# Mutating a minibinder against a MerR family regulator

Target, a MerR family transcriptional regulator from an unclassified Mesorhizobium: MNGIHANKERKAFLVKEAIMEYTLSDLAKVTGAKRRTLQLWAEAGVILTDDVHSGTGTYRRYSQQEAAIACLMVPFARLQMSIGALVRMSTSIRQILTEDDSGQFRWTDIEHSISGSAMSYLLVSTWEDGTAVTLFVPDPDASVSSVCARIGSYALEHEDKPGAVSLSLLVNTHLKALR

Starting binder, 94 residues: MRKTPAEQYREILREMRRIARDFVEEGGTVEDALDRLADLLDAHRELAEETGVVGMVRTKRGYSLTMLYDPRRDVIAVVIIDPDGREVAQEYEF

Computed backbone of the complex, before any changes:
């Protein structure tokens, strides 16, 4: 019952730094992608390195957030989405995770999906030269059909875009290796 | 002999579009469309579980057909949303 001094101020002091840095080889392990694929992604801007220094083997270091983004791009690449679409998707995902319109950090939702304490879905619509991305976290009590309906409604939000393709991804499936 | 995940997913989307056309344009019922969607997802459940990708199709007339496999509960859901936003759904436990 000692919840009165529940350490809310101490939690604010326990800022979690991204102390885990991933090399390209580490990314290959957690994504299952070939190093050559990850090199092409880095060159195209699908994943972004934290370091901007010249030409050493230690030059390419990636945060845990970038590792998560890389994991999430693998299923879309396996579905043969273009490199341009992957760049647009990863850019939009990065924006959602680091800054949202309400000032809430969505990275916490990703952390919950990594741990398995909550589920989240990445909802994506792509068209000729545009992309829309959002992160949907269903109520833990929601029925599967209500989750399915909310995902289906997302596809309708972009019906006016010529050639739009809508996809959803259960995030949890692809982040297990980051646990 | 086996198709790639991309080929399988494109075939699934092609089948979903055919189901939608039969229902929207060829006099089929929404109930038959839902049953066919559930059968389609069940036939590809391993791919859906492995990839975590949800099948979604939007028609030119504004229908949405969506199917979802929830691996935690081992439940399939299929939903059709009409142009007026009305939803019809089925769930299956396996």
């Amino acid at each position: 019952m000692n919840g009165i001094h529940a350490n809310k101020e101490r939690k604010a002091f326990l800022v979690k730094e991204a102390i885990m840095e991933y090399t390209l080889s580490d990314l290959a392990k957690v994504t299952g992608a070939k190093r050559r694929t990850l090199q092409l992604w880095a060159e195209a801007g699908v994943i972004l390195t934290d370091d901007v220094h010249s030409g050493t083997g230690t030059y390419r270091r990636y945060s845990q957030q970038e590792a998560a983004i890389a994991c999430l791009m693998v299923p879309f690449a396996r579905l043969q989405m273009s490199i341009g679409a992957l760049v647009r998707m990863s850019t939009s995902i990065r924006q959602i995770l680091t800054e949202d319109d309400s000032g809430q950090f969505r990275w916490t939702d990703i952390e919950h999906s990594i741990s398995g304490s909550a589920m989240s879905y990445l909802l994506v619509s792509t068209w000729e030269d545009g992309t829309a991305v959002t992160l949907f976290v269903p109520d833990p009590d929601a029925s599967v059909s209500s989750v399915c309906a909310r995902i289906g409604s997302y596809a309708l939000e972009h019906e006016d875009k010529p050639g739009a393709v809508s996809l959803s991804l259960l995030v949890n499936t692809h982040l297990k290796a980051l646990r | 002999m086996r198709k790639t995940p991309a080929e399988q997913y494109r075939e699934i989307l092609r089948e979903m579009r055919r189901i939608a056309r039969d229902f929207v344009e060829e006099g089929g019922t929404v109930e038959d469309a839902l049953d066919r969607l559930a059968d389609l997802l069940d036939a590809h459940r391993e791919l859906a579980e492995e990839t975590g990708v949800v099948g979604m199709v939007r028609t030119k007339r504004g229908y949405s057909l969506t199917m979802l496999y929830d691996p935690r509960r081992d439940v399939i859901a299929v939903v059709i949303i009409d142009p007026d936003g009305r939803e019809v759904a089925q769930e299956y436990e396996f």

The binder's sheet lay against the target's V144–L156 helical face and paired with its strand at S168. The binder's first helix met target L79 and Q80. All structures and binding effects here were computed, not measured.

## Step 1: L68→F and I81→R

Binder L68 contacted target Y121, V144, V147 and C148, while I81 rested on G152, S153 and L156. Predicted binding by the variant fell far behind the starting design's. F68 additionally reached target I151, but R81 traded its packing for a hydrogen bond to S153. Backbone bonds to target S168 and L170 disappeared, possibly loosening the strand pairing.

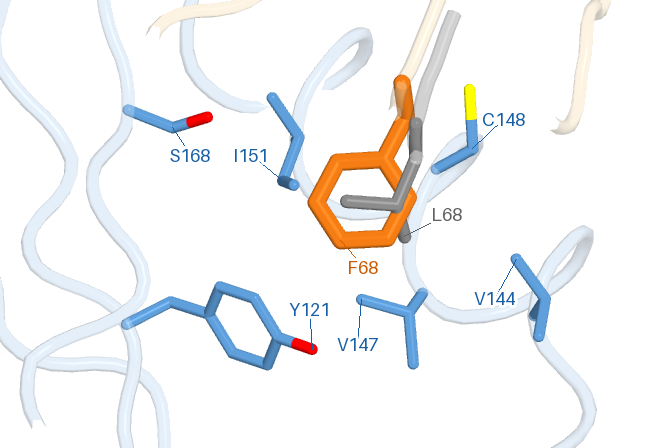
L68→F (old side chain gray, new orange) among target Y121, V144, C148 and I151 (blue). The close-ups each come from a single predicted structure, whose polar contacts are dashed; the text follows the consensus of the predictions, so the two can differ.

## Step 2: A6→S and V79→M

Binder A6 touched target L79 and Q80; binder V79 touched C148 and A149. Modelled engagement was severely impaired. S6 hydrogen-bonded to the target's L79 backbone and M79 reached S145, but bonds to Q80 and L170 were lost. The longer methionine may have displaced the sheet.

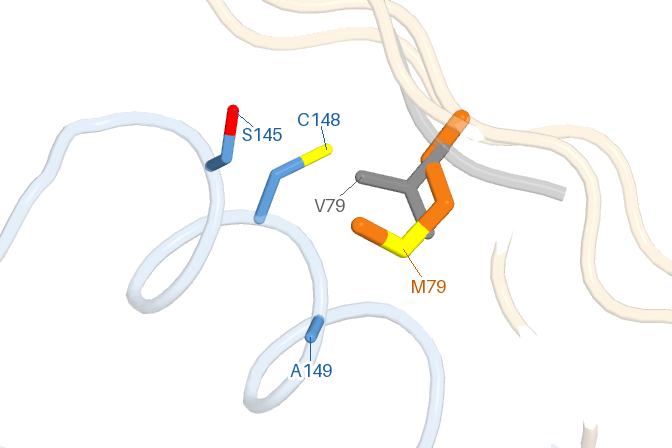
V79→M beside target S145, C148 and A149.

## Step 3: E49→I and L68→N

Binder E49 grazed target T173, and L68 occupied the patch around Y121 and V144. Predicted affinity turned out much lower. I49 stayed peripheral. N68 hydrogen-bonded to target Y121 but retained packing only with C148, probably a poor exchange on a nonpolar surface.

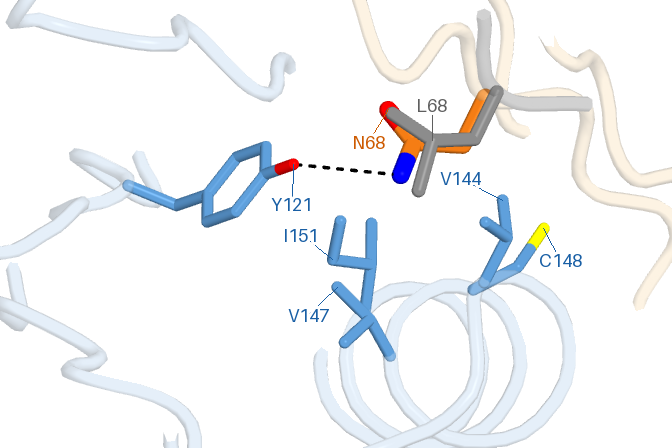
L68→N with target Y121, V144, V147 and C148.

## Step 4: Y63→W and R72→A

Binder Y63 brushed target L156, and loop residue R72 leaned on M119. Against the current lead, the prediction was worse. W63 added no packing and A72 made no lasting contact, so uncovering target M119 may have contributed.

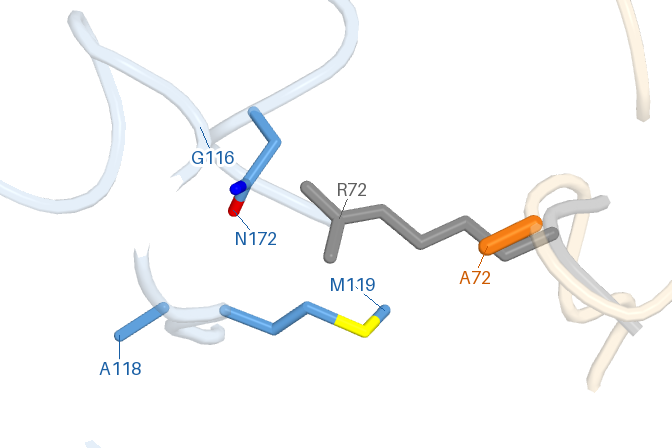
R72→A near target M119.

## Step 5: R73→H and E91→F

Binder R73 hydrogen-bonded to the target's A142 backbone and touched V144; E91 bonded to the V144 and S145 backbone and to S145 itself. The variant's computed binding trailed badly, and it could not be placed reliably. Phenylalanine cannot accept a carboxylate's hydrogen bonds and histidine lacks arginine's reach, so either could have mattered.

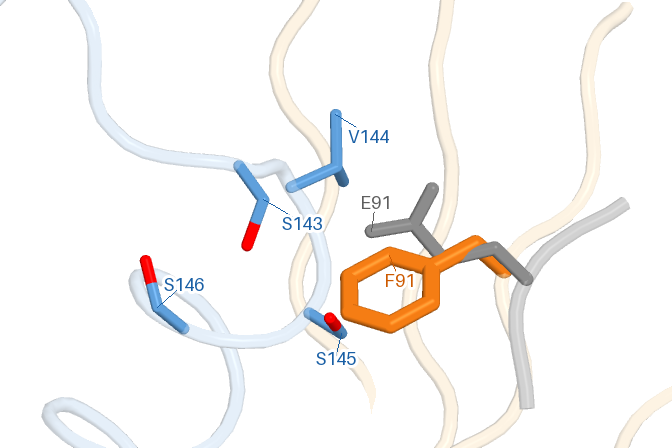
E91→F, overlaid on the earlier design's pose, near target V144 and S145.

## Step 6: R58→K and A77→L

Binder R58 touched target L156 and bonded to the E159 backbone; A77 sat against V144, S145 and C148. Engagement was expected to suffer greatly. No dependable arrangement emerged, leaving the cause open, though leucine may have been too large for alanine's space.

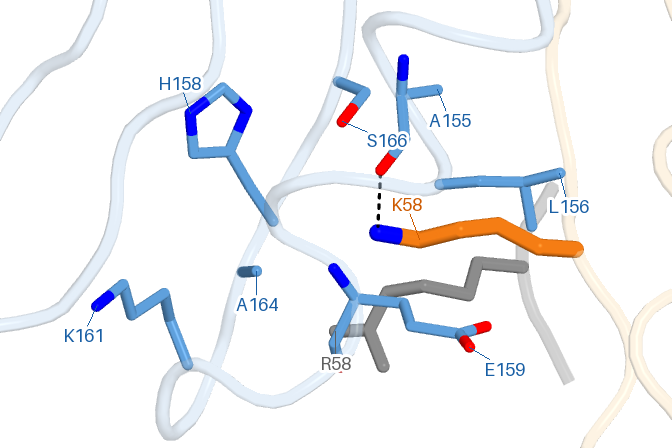
R58→K near target L156, E159 and K161.

## Step 7: E50→K and R72→L

Binder E50 lay at the fringe of target R78, T173 and H174, while R72 contacted M119. Modelled affinity came out lower. L72 still touched target M119, but binder V54 lost its backbone bond to S168. Placing a positive charge near target R78 may have been unfavorable.

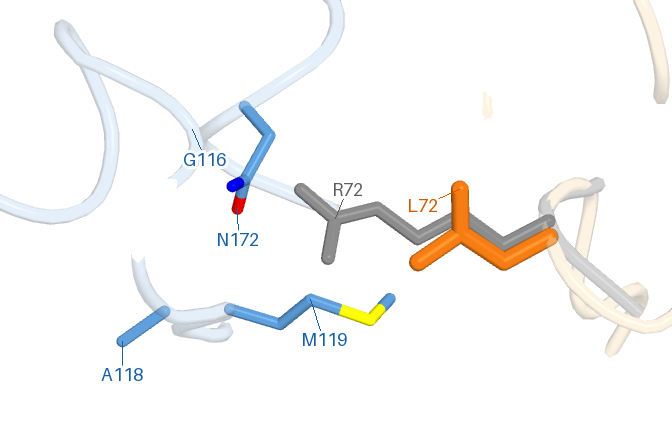
R72→L beside target M119.

## Step 8: Y63→F and E91→P

Binder Y63 skimmed target L156, and E91 hydrogen-bonded at V144 and S145. The computed result was far worse than the current lead. F63 had no persistent contact. P91 touched target S145 without those bonds, and proline may also have distorted its own strand.

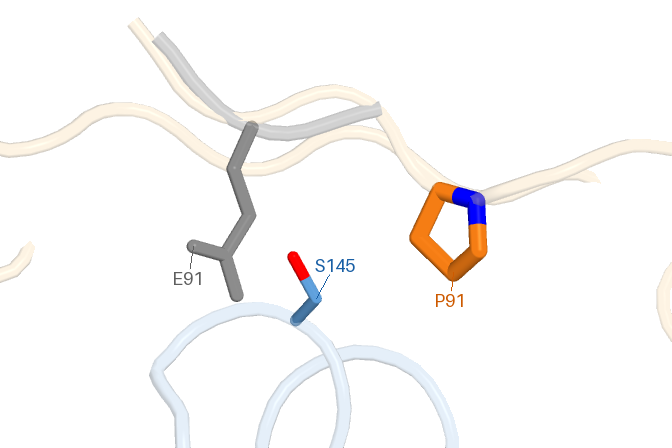
E91→P near target S145, with the old binder overlaid on the new pose.

## Step 9: A6→G and L68→H

Binder A6 met target L79 and Q80, and L68 covered the Y121 patch. Predicted binding lagged far behind. G6 made only glancing contact, while H68 hydrogen-bonded to target Y121 but gave up V144 and V147. Both plausibly sacrificed nonpolar burial.

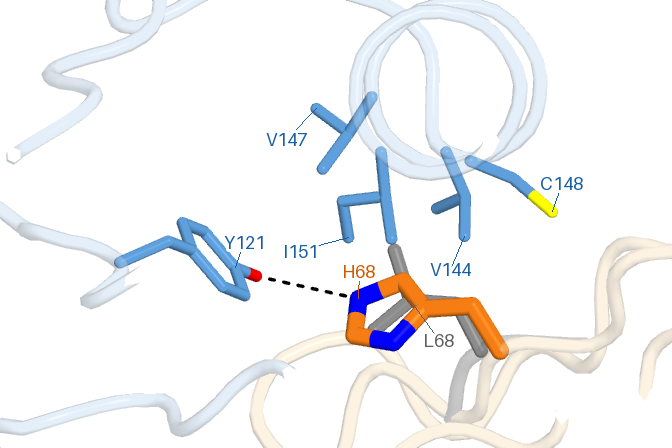
H68, from L68→H, among target Y121, V144, V147 and C148.

## Step 10: V53→I and M56→T

Binder loop residue V53 touched target L79; M56, on the first strand, contacted I151, A155, S166 and L167. Modelled engagement was enhanced, and both mutations entered the current lead. I53 kept target L79, while T56 touched only S166. Binder R58 gained a bond to the K161 backbone, and T66 reached I151. Strand-favoring threonine may have let the sheet settle, though neither mutation was tested alone.

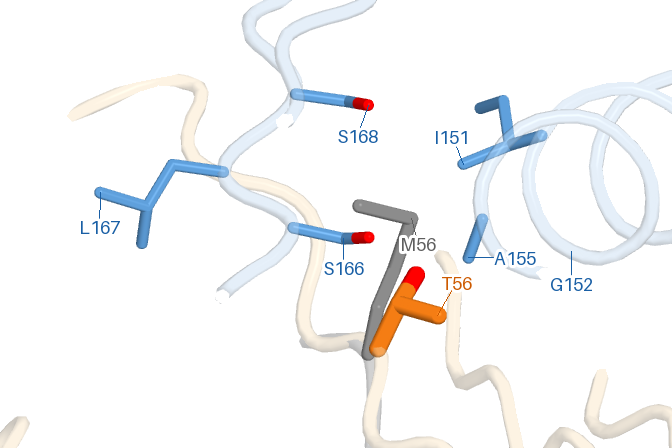
M56→T near target I151, A155, S166 and L167.

## Step 11: P5→I and L68→G

Binder P5 lay just within reach of target R78 and L79; L68 filled the Y121 patch. Predicted affinity dropped sharply. I5 engaged target R78, but G68 scarcely reached V144 and C148, probably leaving a cavity.

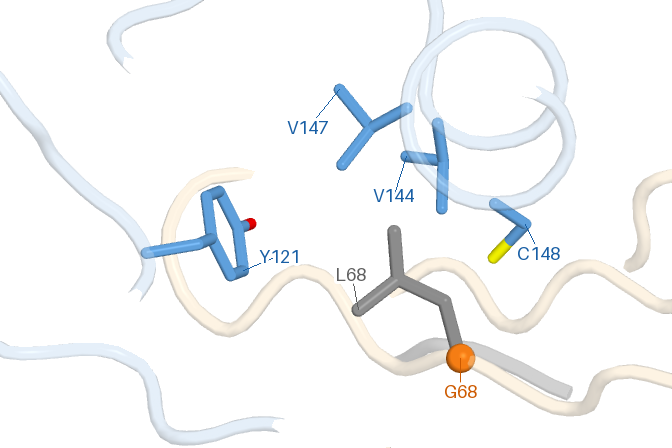
L68→G with target Y121, V144, V147 and C148.

## Step 12: A6→W and E91→V

Binder A6 adjoined target L79 and Q80, and E91 hydrogen-bonded to S145. The prediction was much worse than for the current lead. The binder shifted, with W6 contacting target L79 and V165, and V91 losing hold of S145. Added bulk, lost hydrogen bonds or both could explain this.

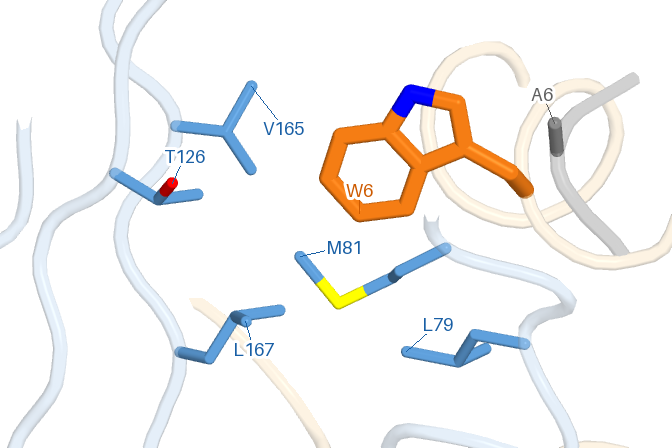
A6→W near target L79 and V165, with the old binder overlaid on the new pose.

## Step 13: A6→W and S64→M

Binder A6 faced target L79 and Q80; S64 bonded to the G152 backbone and touched L156. Computed binding fell well short of the current lead's. W6 kept alanine's partners, but M64 exchanged its hydrogen bond for packing, and binder R58 lost its bonds to target E159 and K161. The larger side chains may have pushed the surfaces apart.

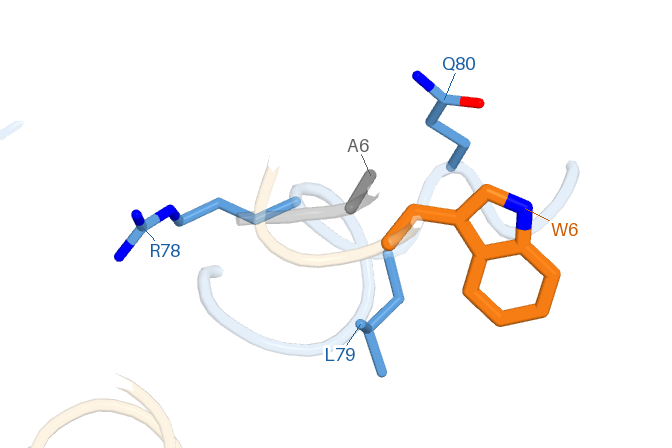
A6→W beside target R78, L79 and Q80.

## Step 14: K60→L and L68→F

Binder K60 had no consistent partner, while L68 contacted target Y121, V144, V147 and C148. Engagement was predicted to improve, and this pair joined the current lead. L60's backbone bonded to target E159, F68 added I151, and binder I53 reached F76 and L167. The ring plausibly filled the patch more fully. Its different fate in step 1 suggested that I81→R, or the earlier background, had been the problem.

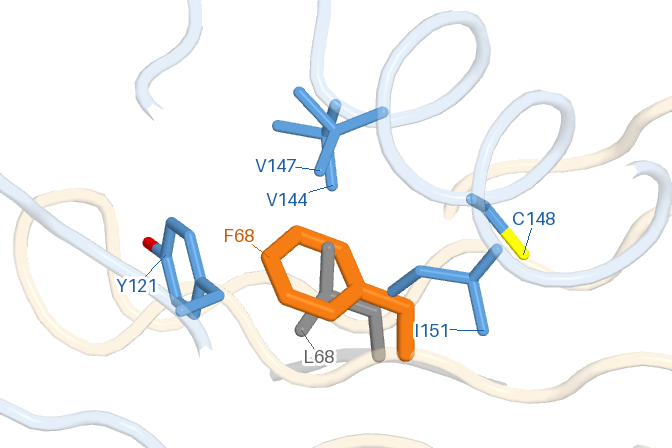
L68→F among target Y121, V144, V147, C148 and I151.

## Step 15: F68→L and D70→Q

Binder F68 spanned the patch from target Y121 to I151, and D70 touched V144. Modelled affinity was essentially unchanged, so the current lead stayed. L68 lost target Y121, but Q70 hydrogen-bonded to it. Either this compensated, or phenylalanine offered little over leucine.

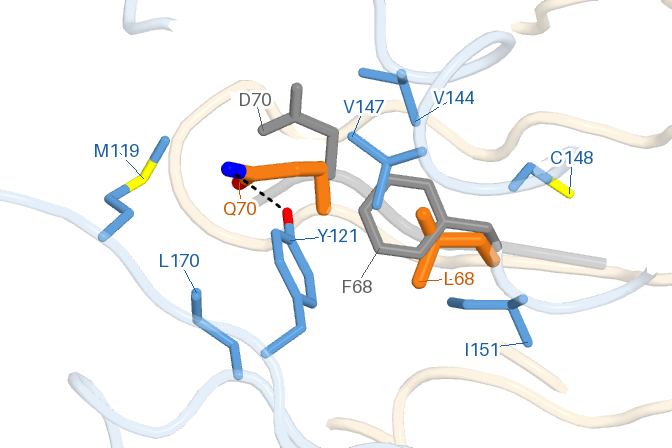
F68→L and D70→Q near target Y121, V144 and I151.

## Step 16: V54→I and L60→V

Binder V54 touched target Y121 and L170 and paired with the S168 backbone; L60's backbone bonded to E159. The prediction matched the current lead, which was retained. Both bonds survived, presumably because these similar side chains left the backbone in place. I54 kept target Y121 and exchanged L170 for S168 and L169.

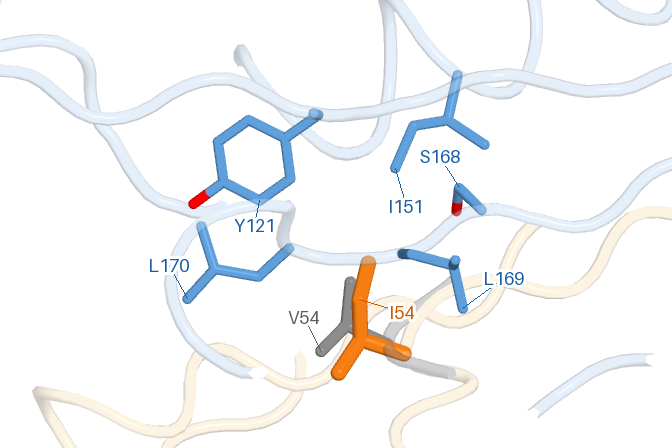
V54→I near target Y121, S168, L169 and L170.

## What the target wants

The best design came from step 14 and carried V53→I, M56→T, K60→L and L68→F. Its predicted binding far exceeded the start's, with a confidently modelled interface.

Final binder: MRKTPAEQYREILREMRRIARDFVEEGGTVEDALDRLADLLDAHRELAEETGIVGTVRTLRGYSLTMFYDPRRDVIAVVIIDPDGREVAQEYEF

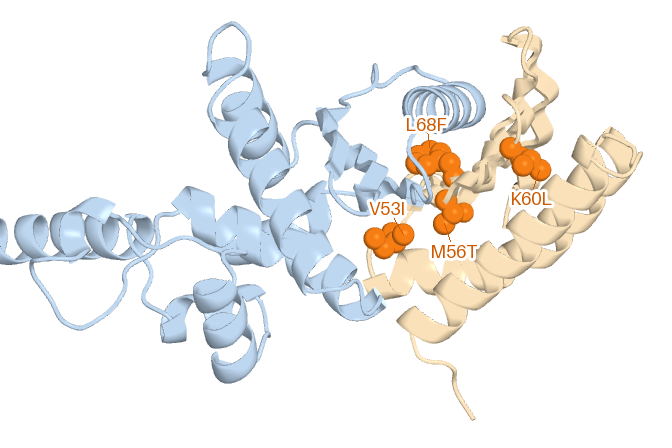
The final complex, with the target pale blue, the binder pale orange and mutated side chains as orange spheres.

The predictions favored a hydrophobic center: phenylalanine or leucine at binder 68 against target Y121, V144, V147, C148 and I151, and isoleucine at 53 against F76, L79, L167 and L169. Compact binder A77 and V79, with nonpolar I81, covered the target helix.

Hydrogen bonds framed this center. Binder 52–55 paired with the target backbone at S168 and L170, and the backbone of 60–62 bonded to E159. Binder R73 held the P140 and A142 backbone, E91 held S145, and E50 formed a salt bridge with R78.

The predictions argued against polar residues or glycine at binder 68, bulk at 64, 77 or 79, arginine at 81, and replacing A6, R72 or E91. Because mutations always came in pairs, these warnings were inferences, best supported at 6, 68 and 91, where several substitutions were tried.